# Mutations in a minibinder against a YdhG-like protein

The target was a YdhG-like domain-containing protein from a candidate division KSB1 bacterium.

Target sequence: MPIFQINVSVILQMAVHRNQFKTTQPAAGRITPEKFLSGFPPTTQALAQRLRELIKQTVPNCIEKVYPGWRLLGYRVLIKNKSHYFCFIAPLPDGVVLGFEYGIFISDPEGLLQGEGKQVRQLTVKSQKGIRSRKFAAFIKEAAELAALPKRELVRKQLANETAAIPHSSC

Starting binder sequence: MEEELSEEEKAIREWAEENFEEQYPPMLPYLEQFDLTEEQLEELRKRLRAKAMKDGLISMEEIDNIVQEFLAELAAEQ

Structure prediction before any mutation:
Amino acid sequence: MPIFQINVSVILQMAVHRNQFKTTQPAAGRITPEKFLSGFPPTTQALAQRLRELIKQTVPNCIEKVYPGWRLLGYRVLIKNKSHYFCFIAPLPDGVVLGFEYGIFISDPEGLLQGEGKQVRQLTVKSQKGIRSRKFAAFIKEAAELAALPKRELVRKQLANETAAIPHSSC
Amino acid sequence: MEEELSEEEKAIREWAEENFEEQYPPMLPYLEQFDLTEEQLEELRKRLRAKAMKDGLISMEEIDNIVQEFLAELAAEQ
């Protein structure tokens, strides 16, 4: 089990940018998504805006919030007066990341989701053509559906799936 | 209060611990912004780990919530 072969993940990238934030509940937490994004190149802003619209269209009952300490837009789905975190947009100097907090549990038979960690998966987008709206919407929808489920049960299911689909003999 | 250590439960606990160990080092730059002592940072780490082990995993939002609660406790001790 190669547990220290962790490539730089979206989480690590976000963590590296945070040493300058001193507030724990920043007044900046009330910063609009537009103000947060304004510090990034225009192409990044346009890509983020399109993904924001896609998330809101796919999950109309989502709640959007800027998390300055993590340098991302976070999304929760509201179900029966409870909100459940499910995905995020992380702007980059040359693109955006659409991240899925519980992405390991999302069905992805085509292998489109990126990520080497045990939990988070993402899609890195560098151009408008890279936004495959139907496929992205399907991932967003499933992420929102998974978010309300008990997480120990998702882990249990994942372990059962790993047993059933072992590519153990790649030799 | 009963503790059942089936092979399934052991596997879930192992997965959760490995996942937390993977998540924690990248958290450190985020946590450093709060000027915690080493003792405070260790206590915070224990709380984060406990949540991850209880639930099977922990999200960035849950990390943020636990950090905020911890900081509020420290401020109240003044």

All structures and binding effects described here were computed rather than measured.

## Met60Leu

Bearing Met60Leu, the binder was predicted to bind with essentially unchanged strength. In helix 3, leucine preserved methionine's packing against target Trp70 and its backbone hydrogen bond to target Glu101, but lost target Leu72. The starting binder remained the working design.

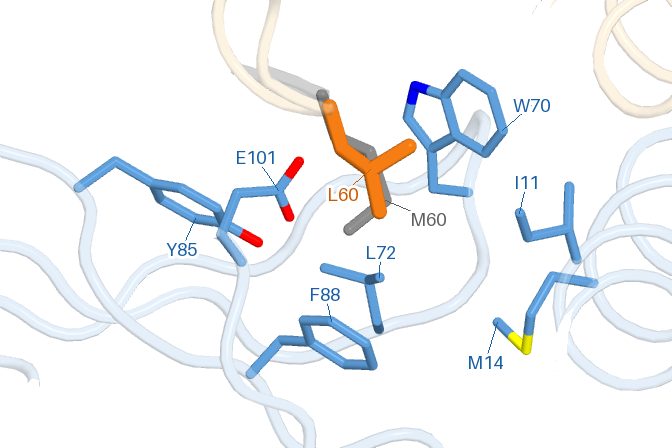
Met60Leu near target Trp70, Leu72 and Glu101, with the old side chain gray, the new one orange and target residues blue. In every panel, a dashed line is a polar contact in that particular model; the discussion ignores those that don't recur across predictions.

## Glu4Asn + Asn19Ala + Met60Leu

According to the prediction, these mutations made the binder better at holding the target, and they were kept. Leu60 now nestled against target Tyr67, Trp70, Leu72 and Tyr85, hydrophobic surroundings suited to leucine. Ala19, in helix 1, still touched target Lys118 but gave up a hydrogen bond to target Gln119, while loop position 4 made no lasting contact. Since Met60Leu alone was neutral, the gain apparently needed at least one accompanying mutation.

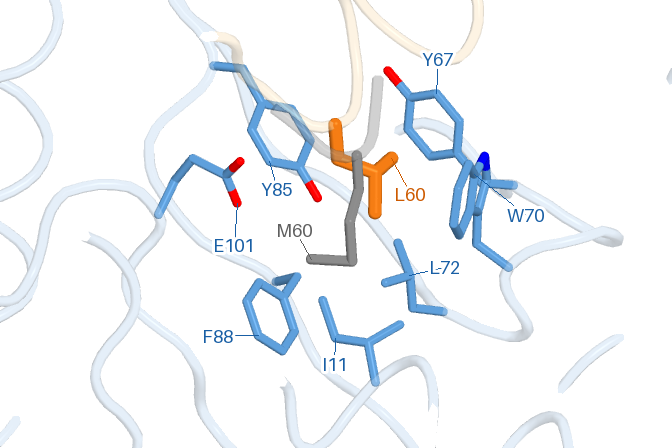
Met60Leu among target Tyr67, Trp70, Leu72 and Tyr85.

## Trp15Tyr + Pro26Asp + Glu32Ala

The modelled interaction of this variant gained strength, and it became the working design. Tyr15 retained tryptophan's packing against target Lys118, Val155 and Leu159 and added a hydrogen bond to the Lys118 backbone. Further along helix 1, Asp26 lost proline's contact with target Val8, and Ala32 only grazed target Arg18. The new bond plausibly helped, although no mutation was isolated.

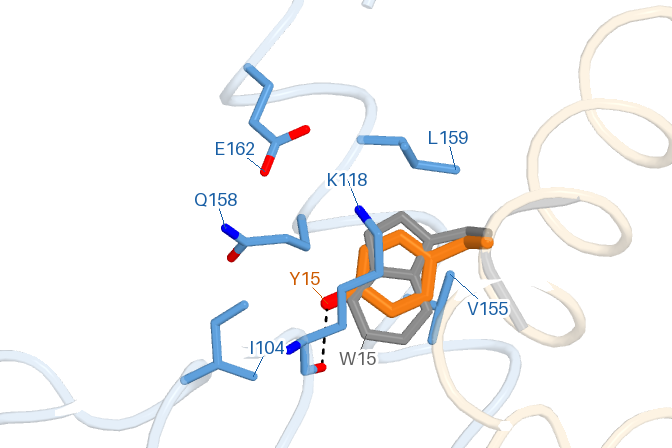
Trp15Tyr beside target Lys118, Val155 and Leu159.

## Ile12Val + Met27Leu + Ile58Pro

For this variant, predicted binding was far lower, and the binder docked differently. Val12 lost isoleucine's packing against target Val155 and Arg156, and Leu27 scarcely reached target Trp70. Loop position 58 lost its backbone hydrogen bond to target Gln119, perhaps because proline lacks an amide hydrogen.

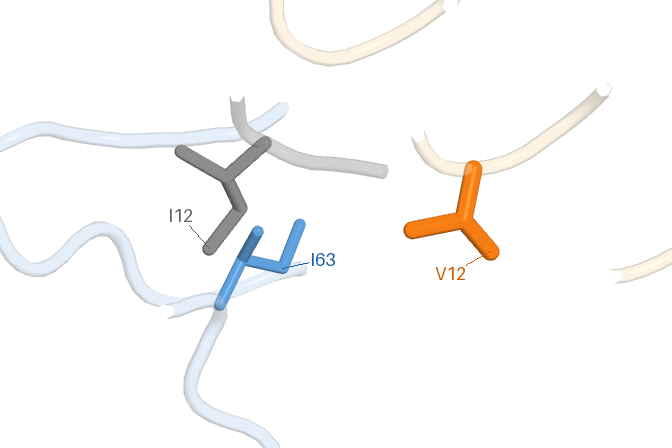
Ile12Val with target Ile63, the old binder laid onto the new pose.

## Pro29Asp

Introduced into the working design, Pro29Asp produced no net change in predicted binding and was not kept. In helix 1, proline had brushed target Arg18 and aspartate brushed target Gln13, suggesting a peripheral position.

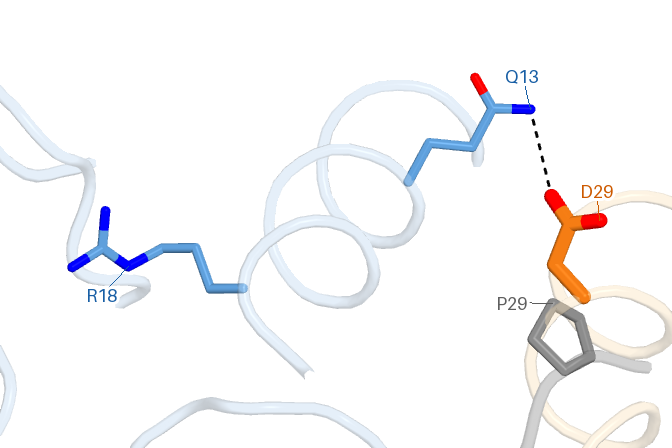
Pro29Asp near target Gln13 and Arg18.

## Glu8Arg + Ala11Leu + Ile12Met

Bearing these helix 1 mutations, the binder was predicted to bind less strongly. Arg8 forfeited the salt bridge to target Arg156 and may have been repelled by it. Leu11, like alanine, only skimmed target Leu159. Met12 extended its packing to target Arg152 and Leu159, so broader contact did not ensure improvement.

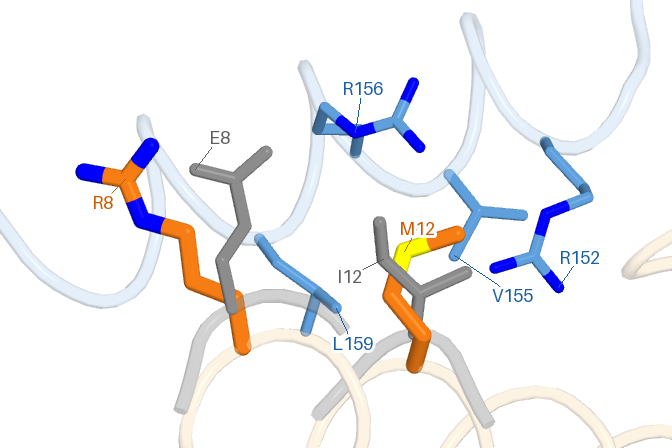
Ile12Met and Glu8Arg facing target Arg152, Val155, Arg156 and Leu159.

## Pro25Lys

According to the prediction, Pro25Lys improved the binder's hold on the target, and it joined the working design. Neither residue made a persistent target contact, so contacts did not explain the gain. Removing a proline may have steadied helix 1.

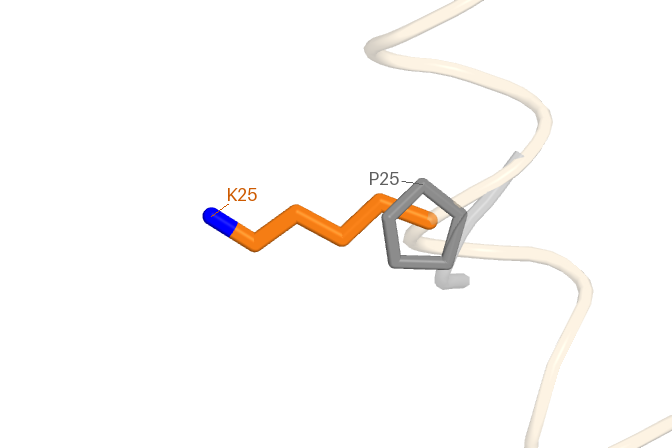
Pro25Lys, with no target residue close enough to be drawn.

## Glu8Asp

The modelled interaction of the Glu8Asp variant kept about the same strength, and Glu8 stayed. The shorter aspartate lost the salt bridge to target Arg156, but binder Glu9 formed one instead, possibly compensating.

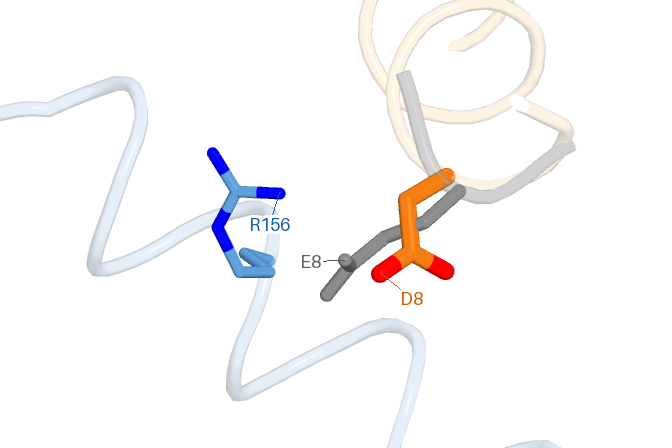
Glu8Asp beside target Arg156.

## Tyr30His + Leu60Asp + Asp64Glu

For this variant, computed binding was much lower, and the pose shifted. Asp60 lost leucine's hydrophobic packing and put a negative charge close to target Glu101, a likely penalty. His30 retained target Gly69 but lost target Trp70, while Glu64 packed against that tryptophan without aspartate's hydrogen bond to it.

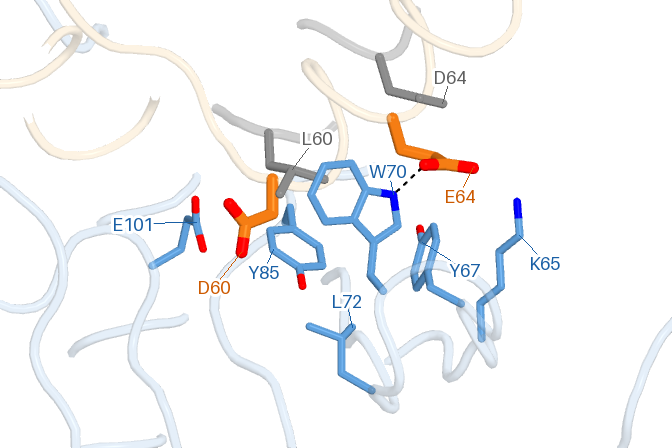
Leu60Asp and Asp64Glu near target Tyr67, Trp70 and Glu101.

## Asp26Asn + Gly56Ala + Glu77Lys

Introduced together, these mutations produced a large loss in predicted binding, and the binder could not be placed reliably. Previously, Asp26 had rested against target Ile6, Gly56 had grazed target Arg152 and Val155, and Glu77 had made no lasting contact. The loop may have needed glycine's conformational freedom, but the cause remained unresolved.

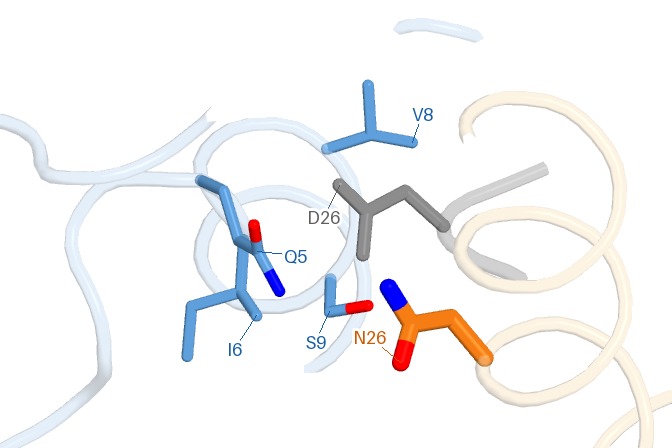
Asp26Asn near target Gln5, Ile6 and Val8, the variant laid onto the earlier pose.

## Tyr15Trp + Ala19Ile + Ser59Asp

Bearing these mutations, the binder was expected to bind less strongly. Trp15 kept target Val155 and Leu159 but lost target Gln158 and Lys118, including the backbone hydrogen bond. Ile19 packed against target Lys118, and loop residue Asp59 gained a hydrogen bond to target Tyr102 and a salt bridge to target Lys151. These additions may not have offset the loss of tyrosine.

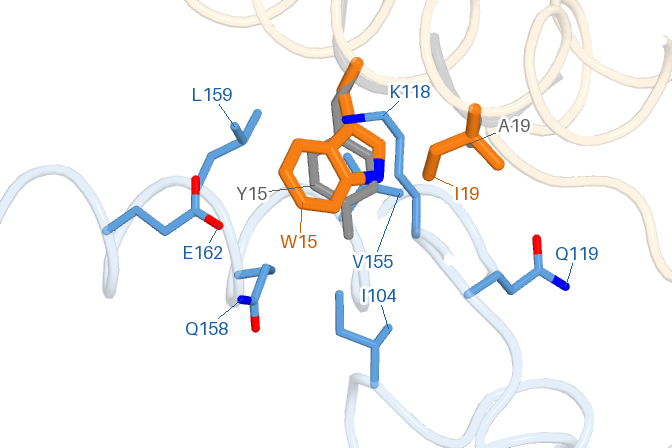
Tyr15Trp and Ala19Ile around target Lys118, Val155 and Leu159.

## Ala19Gly

According to the prediction, Ala19Gly made the binder far worse at holding the target. Both residues only brushed target Lys118, and changes at distant binder Glu61 offered no clear explanation. Glycine, which forms helices poorly, may have destabilized helix 1 between the contacts made by binder Tyr15 and Glu22.

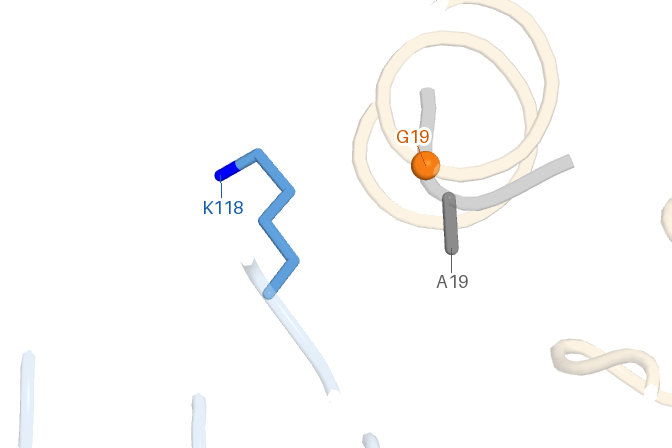
Ala19Gly beside target Lys118.

## Tyr15Phe + Glu22Ala + Pro29Arg

The modelled interaction of this variant lost strength, and the pose moved. Phe15, lacking a hydroxyl, and Ala22, lacking a carboxylate, both gave up hydrogen bonds to the backbone of target Lys118, which probably loosened the grip on that loop. Arg29 also lost the contact that proline made with target Leu12 in the working design.

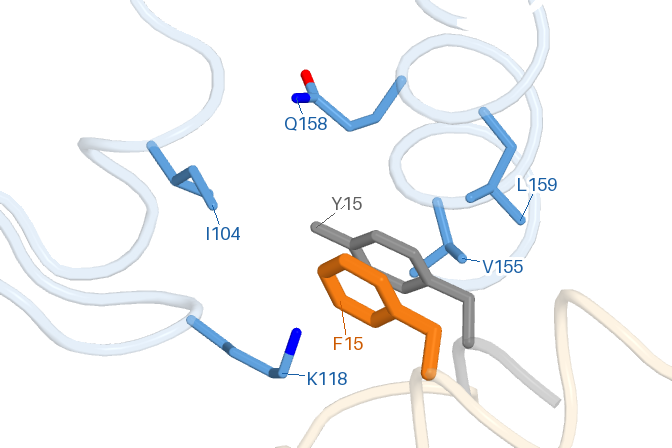
Tyr15Phe near target Lys118, Val155 and Leu159.

## Tyr30Val

For Tyr30Val, predicted binding was steady, and the working design was unchanged. Valine lost target Gly69 but still packed against target Trp70, suggesting that this helix 1 position did not require an aromatic ring.

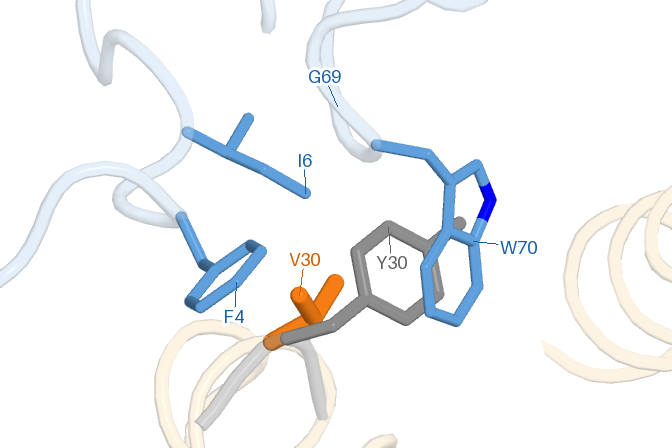
Tyr30Val near target Gly69 and Trp70, the old binder laid onto the new pose.

## Lys54Arg

Introduced into helix 2, Lys54Arg produced no net change in computed binding and was not adopted. The exchange preserved the positive charge, and both residues made only glancing contact with target Arg152.

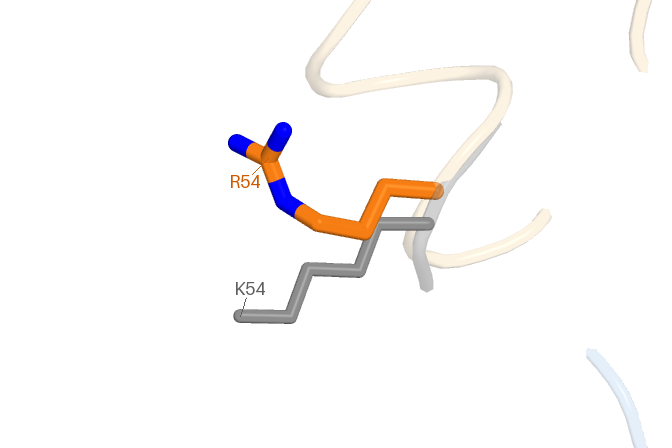
Lys54Arg, with no target residue close enough to be drawn.

## Tyr15Phe + Asp26Leu + Leu60Met

Bearing these mutations, the binder was predicted to bind more weakly. Phe15 reached target Ile104 but again lacked the hydrogen bond to target Lys118. Leu26 traded target Ile6 for Val8 and Leu12, and Met60 lost target Tyr67 and Leu72. Because methionine and leucine had earlier performed alike at position 60, the missing hydroxyl was a plausible, though unisolated, cause.

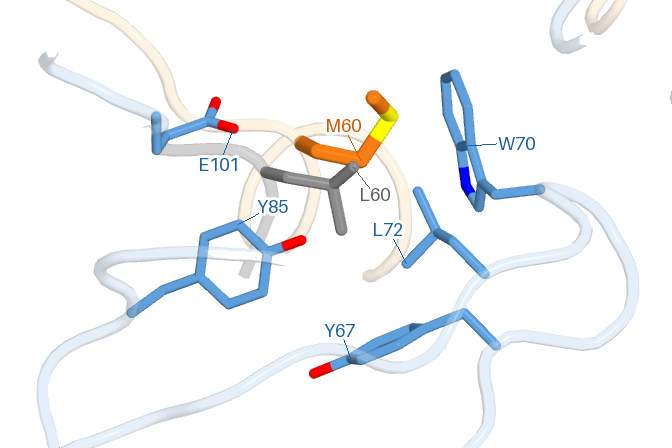
Leu60Met among target Tyr67, Trp70, Leu72 and Tyr85.

## Ala11Val + Tyr15Trp + Leu60Thr

According to the prediction, this combination weakened the binder's hold, and the pose shifted. Val11 packed against target Leu159, but Trp15 made no hydrogen bond to target Lys118. Thr60 added a hydrogen bond to target Glu101 while losing target Tyr67 and Leu72, perhaps being too small and polar for this hydrophobic patch.

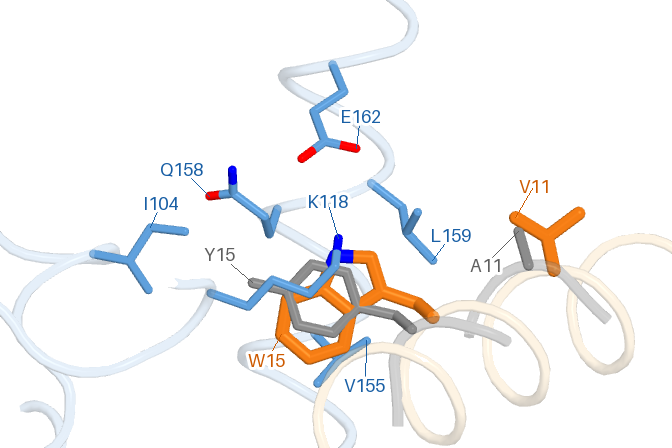
Tyr15Trp and Ala11Val near target Lys118, Val155 and Leu159.

## Tyr30Met

The modelled interaction of the Tyr30Met variant kept the strength of the working design, which retained Tyr30. Like valine, methionine lost target Gly69 and kept target Trp70, again suggesting that nonpolar contact with the tryptophan sufficed.

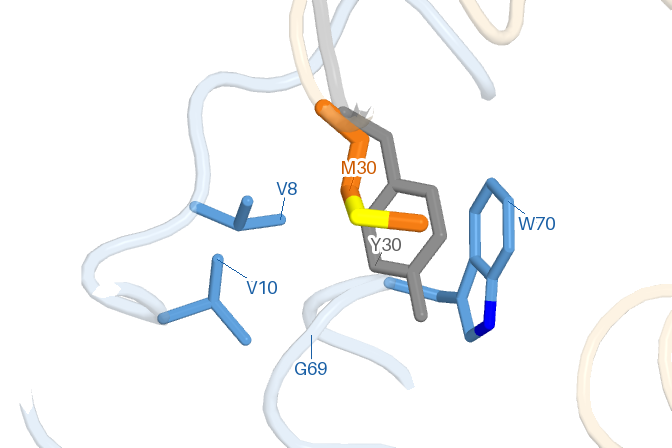
Tyr30Met near target Gly69 and Trp70, the old binder laid onto the new pose.

## The final design and what the target favored

The best design carried Glu4Asn + Trp15Tyr + Asn19Ala + Pro25Lys + Pro26Asp + Glu32Ala + Met60Leu. It was predicted to bind far better than the starting binder, with a confidently modelled interface.

Final binder sequence: MEENLSEEEKAIREYAEEAFEEQYKDMLPYLAQFDLTEEQLEELRKRLRAKAMKDGLISLEEIDNIVQEFLAELAAEQ

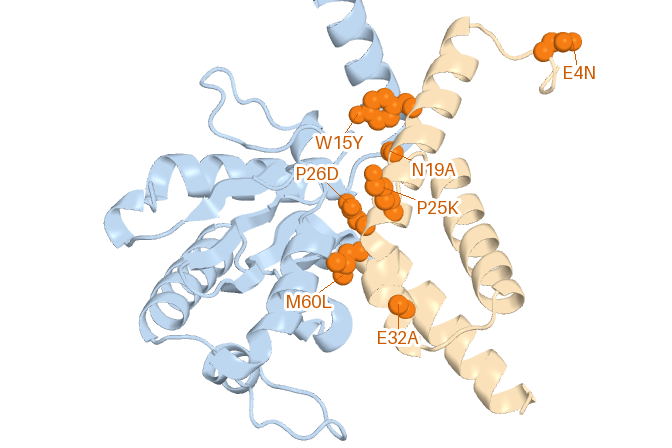
The final complex, with the target pale blue, the binder pale orange and side chains that differ from the start as orange spheres.

Along helix 1, the predictions favored hydrophobic packing from binder Ile12 and Tyr15 against the target helix bearing Val155 and Leu159. Tyr15 and Glu22 also hydrogen-bonded to the backbone of target Lys118, and every variant replacing Tyr15 fared worse, though always alongside other mutations. Acidic side chains suited the nearby positive charges, with binder Glu8 pairing with target Arg156 and binder Glu18 with target Lys118.

Around target Trp70, the predictions favored leucine or methionine at binder position 60, supported by binder Met27, Ile63 and Asp64, with tyrosine, valine or methionine at position 30. Binder Glu61 paired with target Arg76. In the preceding loop, binder Leu57 packed against target Tyr102 and Phe105, while the backbones of binder Asp55 and Ile58 bonded to target Arg152 and Gln119, respectively.

The single-mutation predictions favored lysine over proline at binder position 25 and argued strongly against glycine at 19. Less certainly, because they came in combinations, the changes to avoid included arginine at binder position 8, aspartate or threonine at 60, and replacing loop residue Gly56 or putting proline at 58.